The nanobody covered a patch of strands, short helices and loops on a DUF2442 domain-containing protein from Clostridiales Family XVII. Incertae Sedis. This surface combined an exposed tryptophan, several acidic side chains and the protein's N-terminus. All structures and binding effects described here were computed, and none was measured.

Target sequence: MPKATAIRFEEDRVVFALTNGGELAFPLTDFPRLRNATPEQRAQGKLVWGGTAARWDEIDEDISIQQLLTGED

Starting nanobody: QVQLQQSGGGLVQAGGSLRLSCAASGRTSSIVLVGWFRQAPGKEREFVGGIILILNDPTYADSVRGRFTISRDDAKATVYLQMNSLKPEDTAVYYCATLVPRSGTRRRSVRTIWGQGTQVTVSS

Predicted complex (target, then binder):
């Protein structure tokens, strides 16, 4: 399963670069804590769980890359 | 509501083996990813390895690759960490964990549920 290698932000989306060369992009409206965060807070995101999750400590946000890849939730 | 109950652990000589267990209860159908972490005294908690259950796809930290193996028993809703060729540097409290959706209506954000931790001590 591909894992995240980088996190970046676009105007209204969070984007995860993946080990397979692809990307996952989701609207910030899916993540209210990120939507409401400052650019500085957003920049603090780090990859955790060996690249299967991302964490922003200051805003207490976690995103599962695995869950985003498998859909259904 | 998901709970993780750990078992296994203890004291073992260097070069030895132990198997840790992480048994899930509650809404176990929502568990899709299980991770193992460890925290040595005075150090930050570190990722050891994890498994994506639907894919049966394990990942390991470099420090344990080739020595530790994650497996599962779906009938018991249990994930195992088999630790072989143990070194004194592996001494730590080991935690299993999973990611669950945050409460409320359907949300993409998750939070971590931790097991209670178990001590592994590897002596020379």
């Amino acid at each position: 399963m591909p894992k995240a290698t980088a996190i970046r932000f676009e105007e209204d989306r969070v984007v995860f670069a993946l080990t397979n060369g692809g990307e996952l992009a989701f609207p910030l409206t899916d993540f209210p804590r990120l939507r409401n965060a400052t650019p500085e807070q957003r920049a603090q995101g780090k990859l955790v769980w060996g690249g299967t999750a991302a964490r922003w400590d200051e805003i207490d946000e976690d995103i599962s890359i695995q869950q985003l890849l498998t859909g259904e939730d | 509501q998901v709970q993780l109950q750990q078992s296994g652990g203890g004291l073992v000589q260097a070069g030895g083996s132990l198997r840790l267990s992480c048994a899930a209860s509650g809404r176990t159908s929502s568990i899709v990813l299980v991770g193992w972490f460890r925290q040595a005294p005075g150090k930050e908690r570190e990722f050891v390895g994890g498994i994506i259950l639907i894919l049966n796809d394990p990942t390991y930290a470099d420090s344990v690759r080739g020595r530790f193996t994650i497996s599962r028993d779906d009938a018991k809703a249990t994930v195992y960490l088999q630790m072989n060729s143990l070194k004194p540097e592996d001494t730590a409290v080991y935690y299993c964990a999973t990611l669950v959706p945050r409460s409320g209506t359907r949300r993409r954000s998750v939070r971590t549920i931790w097991g209670q931790g178990t001590q592994v001590t590897v002596s020379s």

Numbering runs sequentially along each chain, without an antibody scheme. At the start, binder residues L33, F37, F47, A97 and L99 surrounded target W49. CDR2 lay by the target's N-terminus, while CDR3 reached target D30, F31 and the stretch from D60 to S64. Each round mutated the parent, the best nanobody up to that point.

## Round 1: R102V and S109T

This CDR3 pair was predicted to impair binding. R102 had formed salt bridges with target D60 and E61, whereas valine made no lasting contact. Threonine lost the hydrogen bond from S109 to target E61. Either loss could have contributed.

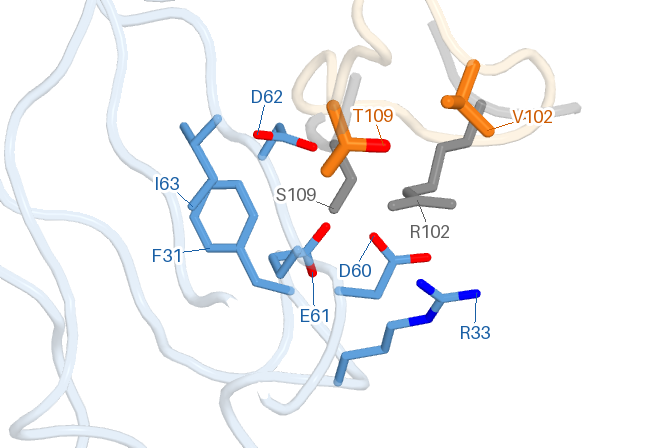
R102V and S109T near target D60 and E61, with old side chains gray, new ones orange and target residues blue. Dashes in these pictures mark polar contacts in a single prediction; a bond that most other predictions lack is treated as absent in the text.

## Round 2: D57W and R108Y

Computed binding went down. In CDR2, tryptophan leaned more closely against target M1. In CDR3, tyrosine kept contact with target F31 and L68 and gained a backbone hydrogen bond to S64, but gave up F26 and the salt bridge to D30. The aromatic ring may have been a poor trade for that charge.

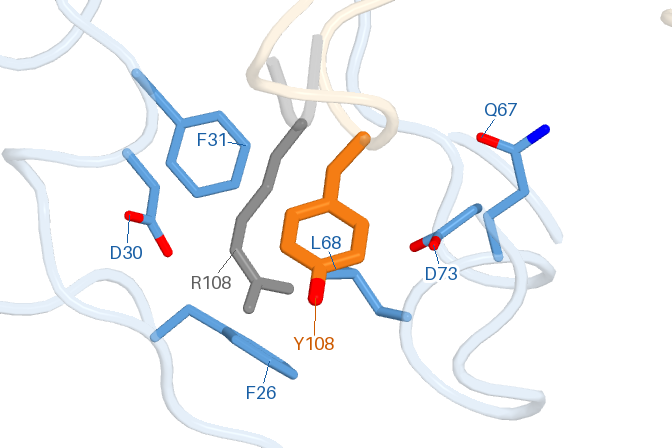
R108Y beside target F26, D30, F31 and L68.

## Round 3: I52N and T112E

This variant was predicted to bind far better and became the parent. In CDR2, I52 had rested against target M1 and Q66, and asparagine's amide now hydrogen-bonded to Q66. In CDR3, T112 had only grazed the target, while glutamate hydrogen-bonded to W49, despite lying near the negative D62. Binder L55 also reached target T70. The new hydrogen bonds plausibly helped, though neither mutation was tested alone.

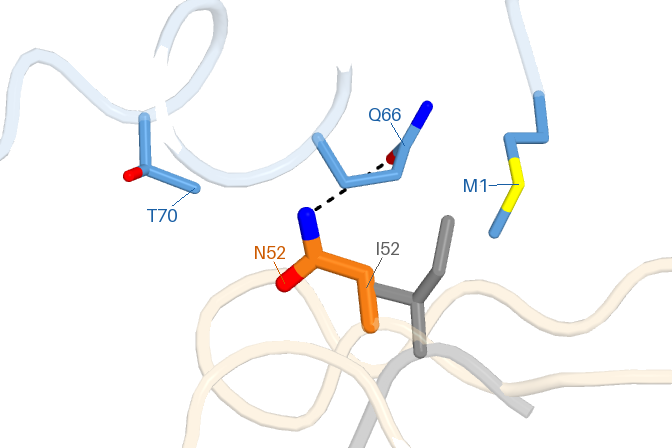
I52N with target M1, Q66 and T70.

## Round 4: N52D and V110F

The pair was predicted to be neutral, so the parent stayed. Aspartate still touched target Q66 but lost the hydrogen bond. In CDR3, phenylalanine exchanged contact with target I63 for Q67 and kept the backbone hydrogen bond to D62, which does not require a particular side chain.

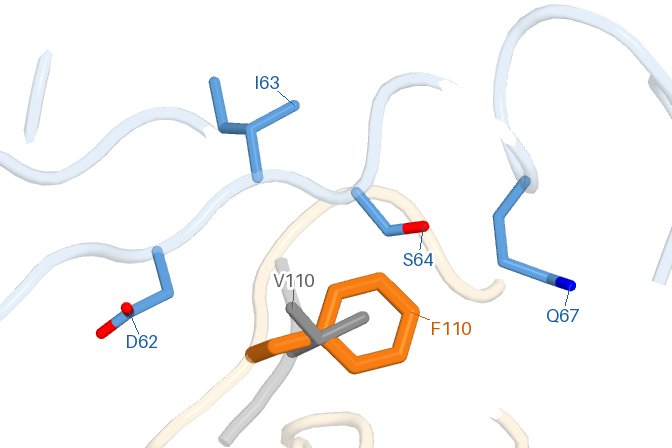
V110F along target D62, I63, S64 and Q67.

## Round 5: R108K and S109K

Computed binding fell sharply, and the variant could not be placed reliably on the target. In the parent, R108 paired with target D30 and S109 with E61. Lysines might seem suited to those acids, but charge alone was apparently insufficient.

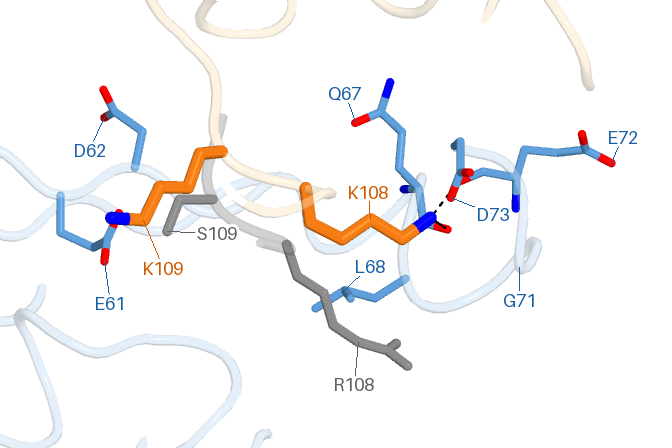
R108K and S109K near target E61, D62 and L68.

## Round 6: L33H and S109V

The variant scored level with the parent and was not kept. In CDR1, histidine preserved leucine's contacts with target W49 and Q66 and added a hydrogen bond to S64. Valine traded serine's bond to target E61 for nonpolar contact with F31, suggesting that the bond was replaceable.

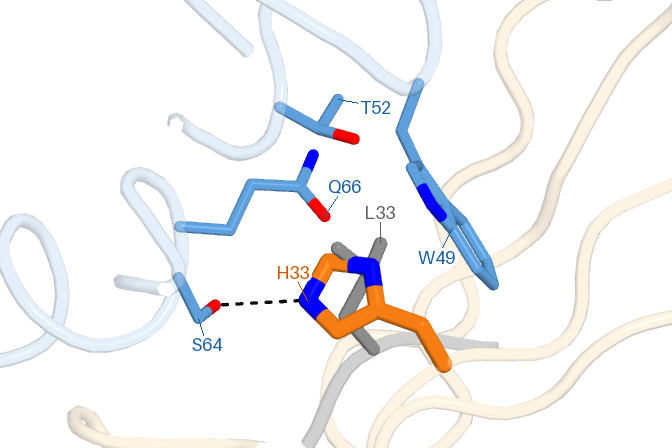
L33H among target W49, S64 and Q66.

## Round 7: L99D and V110S

These mutations were predicted to be strongly deleterious, leaving no trustworthy binding geometry. In the parent's CDR3, L99 lay against target W49 and S64, and V110 along D62 to S64. Putting polar groups at both nonpolar contacts may have been costly, especially an acid so near target D62.

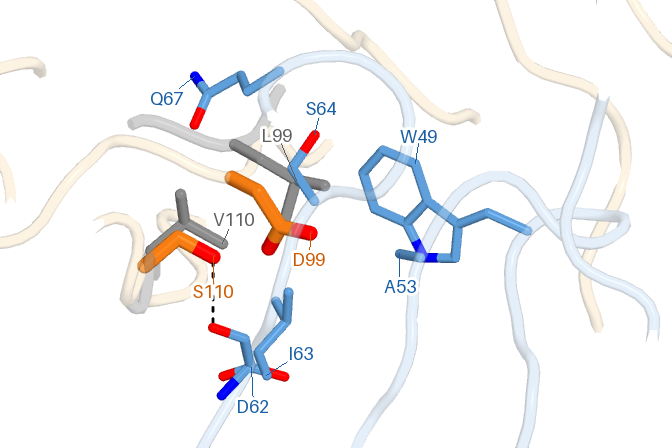
L99D and V110S near target W49, D62 and S64.

## Round 8: L99G and R107Y

The variant scored far below the parent, with its placement uncertain. Glycine removed the side chain that had met target W49, while R107 had only brushed target D30, P32 and D73. The missing leucine is a plausible cause, but tyrosine cannot be ruled out.

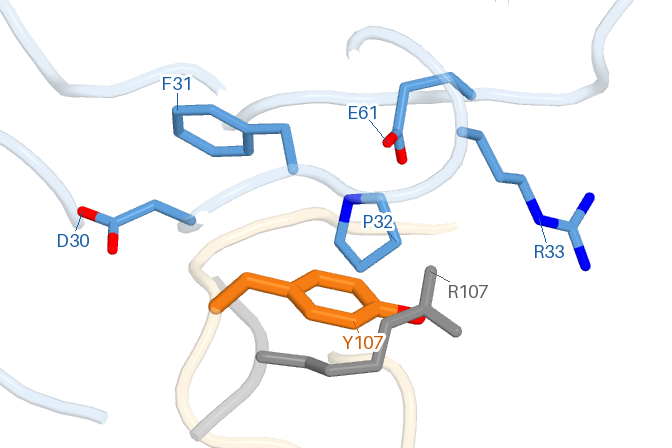
R107Y near target D30, P32 and R33.

## Round 9: L99R and P101F

This CDR3 pair was predicted to impair binding severely, and no dependable complex emerged. Arginine put a long, charged chain where leucine had met target W49. P101 had scarcely reached target Q67, but its ring may have helped shape the loop.

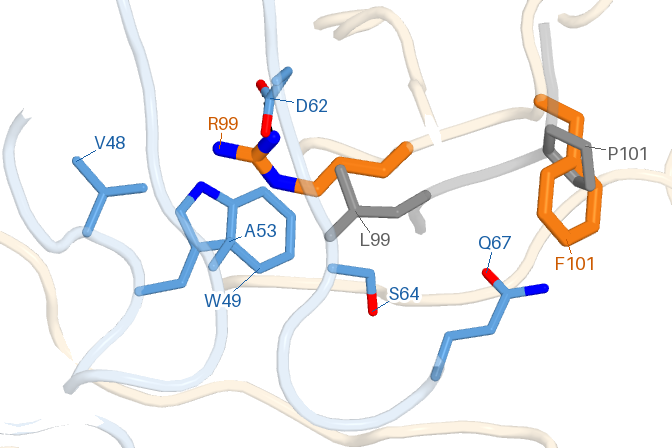
L99R and P101F near target W49, S64 and Q67.

## Round 10: S109R and R111L

Computed binding dropped steeply, with no reliable docking. R111 had only skimmed target D62, though leucine removed a positive charge near that acid. Arginine may also have been too large for the spot where S109 bonded to target E61.

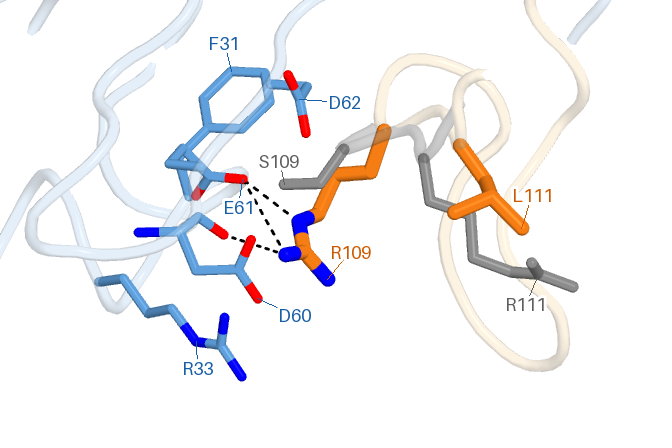
S109R and R111L near target F31, E61 and D62.

## Round 11: D57N and S109Y

The variant was predicted to bind much worse. Asparagine loosened the contact with target M1. Tyrosine lay against target F31 and E61 and hydrogen-bonded to the backbone of D30, but the nanobody moved, losing contacts that included binder L33 with target Q66. Fitting the larger ring may have disturbed the interface elsewhere.

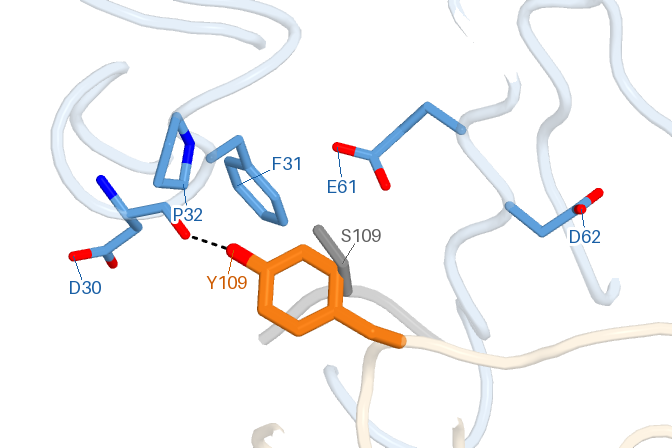
S109Y beside target D30, F31 and E61.

## Round 12: L33W and R108K

These mutations were predicted to be highly deleterious. Tryptophan added contact with target T52, but the hydrogen bonds from binder E112 to target W49 and binder T59 to target K3 disappeared. Lysine kept arginine's packing yet lost the salt bridge to target D30, hinting that arginine's longer reach and broad charged tip mattered.

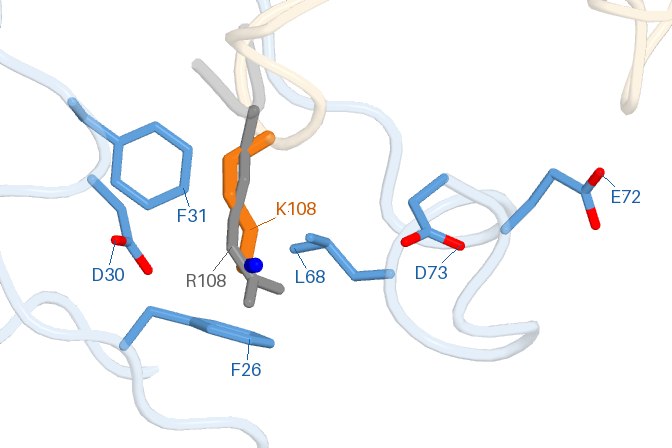
R108K with target F26, D30, F31 and L68.

## Round 13: I51S and R106A

The variant scored below the parent. I51 in CDR2 and R106 in CDR3 had only grazed target M1 and D30, respectively. Serine made no persistent contact, and alanine just brushed target P32. These faint contacts explain little, although binder L33, L55 and T59 also lost contacts.

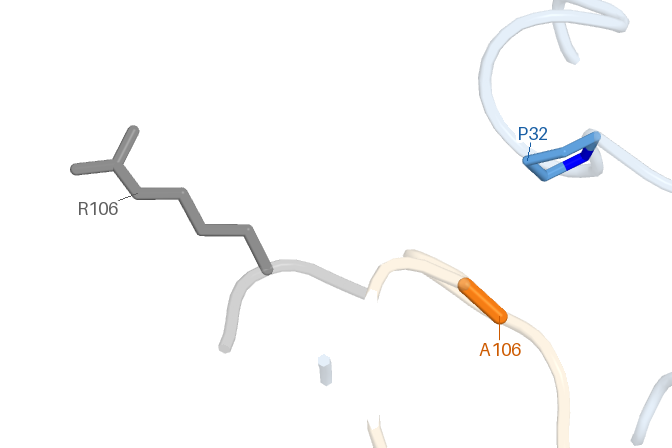
R106A near target P32, with the old binder laid onto the new pose.

## Round 14: L33N and V110E

Computed binding went down substantially. Asparagine stayed against target W49 but lost Q66. Glutamate kept the backbone bond to target D62 and added one to the backbone of S64, yet lost valine's packing. Another negative charge beside that acidic strand was probably unwelcome.

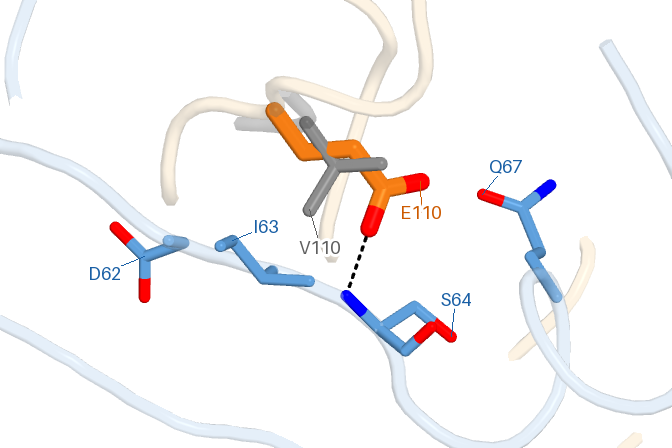
V110E along target D62, I63 and S64.

## Round 15: T59K and P101I

The pair was predicted to impair binding greatly, and the binding mode was unresolved. T59 in CDR2 had touched target M1 and hydrogen-bonded to K3, so lysine there could have brought like charges together. Isoleucine also removed proline's constraint on CDR3.

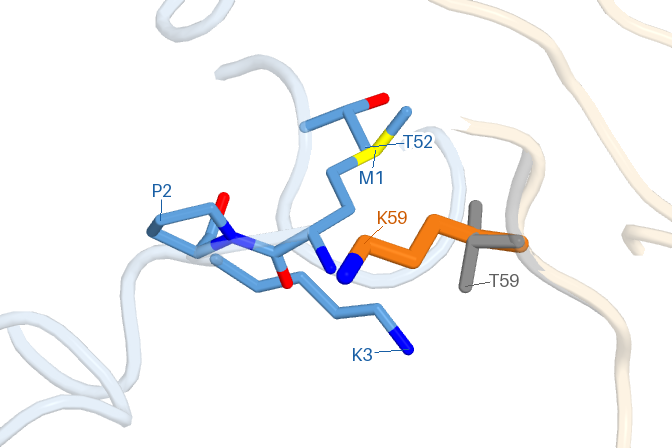
T59K near target M1 and K3, with the variant laid onto the parent's pose.

## Round 16: R102N and V110A

This pair was predicted to improve binding and became the parent. Asparagine made no sustained contact, giving up a salt bridge to target D60 but also removing a positive charge near target R33. Alanine shed valine's packing and kept the backbone bond to target D62. Binder N52 gained contact with target M1, and binder D57 bonded to its backbone. Less repulsion may have helped, but R102V also removed that charge and its pair scored below its parent, so the cause remained unclear.

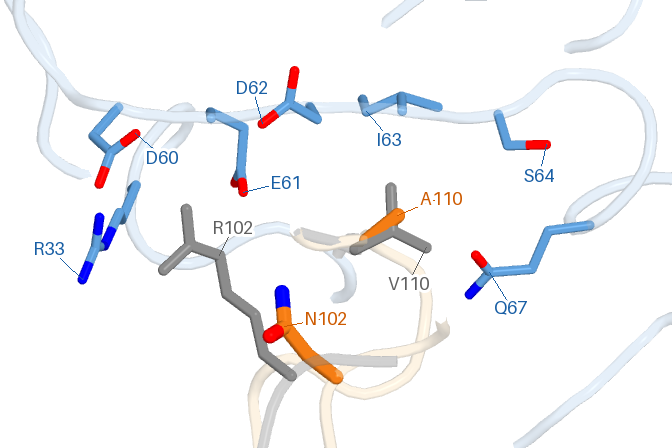
R102N and V110A near target R33, D60 and D62.

## Round 17: P58I and N102R

The variant scored far below the new parent. Arginine bridged to target E61 but again sat near the positive R33. In CDR2, isoleucine lost proline's light touch on target M1, and binder N52, D57 and T59 each lost an interaction with M1 too. Repulsion, a reshaped CDR2 or both could have been responsible.

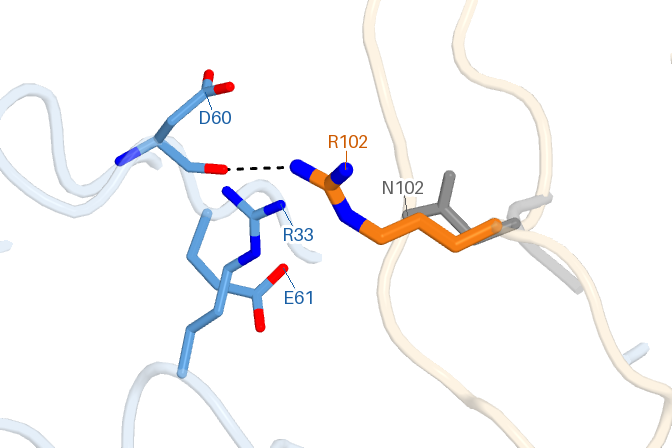
N102R near target R33, D60 and E61.

## Round 18: D57I and A97R

The variant was predicted to bind far worse and had no credible placement. Isoleucine's side chain could not reproduce the hydrogen bond from D57 to the backbone of target M1. At the base of CDR3, arginine probably crowded the space where alanine met target W49.

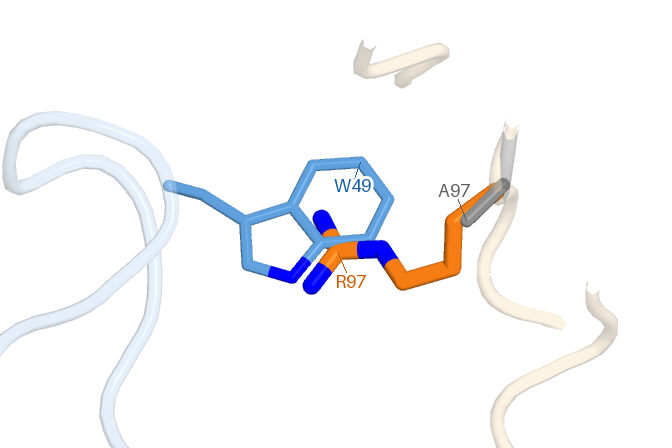
A97R beside target W49, with the variant laid onto the parent's pose.

## What the predictions favor

The best design came from round 16 and carried I52N, R102N, V110A and T112E. It was predicted to bind far better than the start, with a confidently modelled interface.

Final nanobody: QVQLQQSGGGLVQAGGSLRLSCAASGRTSSIVLVGWFRQAPGKEREFVGGINLILNDPTYADSVRGRFTISRDDAKATVYLQMNSLKPEDTAVYYCATLVPNSGTRRRSAREIWGQGTQVTVSS

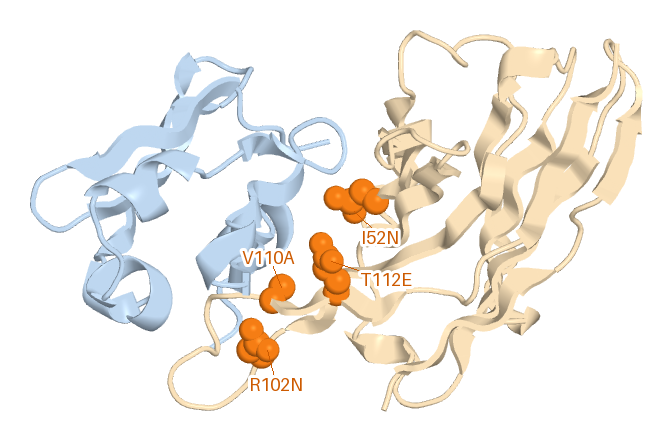
The final complex, with the target pale blue, the binder pale orange and the mutated side chains as orange spheres.

Because mutations came in pairs, the preferences at single positions are inferences. Around target W49, the predictions favor a nonpolar cradle of binder L33, F37, F47, a small A97 and L99, with histidine tolerated at 33. In CDR2, they favor polar side chains: N52 for target Q66, D57 for the backbone of M1, and T59 for K3.

In CDR3, they favor R108, which lay against target F26 and F31 while pairing with D30, and a small residue at 109 beside target F31 and E61. Position 110 consistently offered its backbone to target D62 in the placed designs, and nonpolar side chains from alanine to phenylalanine fitted there. N102 and E112 belonged to beneficial pairs, although the first made no lasting contact and the second ended up without its bond to target W49.

The changes to avoid, each seen only in variants with lower computed binding, were replacing L99, R108 or the prolines at 58 and 101, adding bulk at 97, placing long or bulky side chains at 109, making 110 polar, and putting lysine opposite target K3.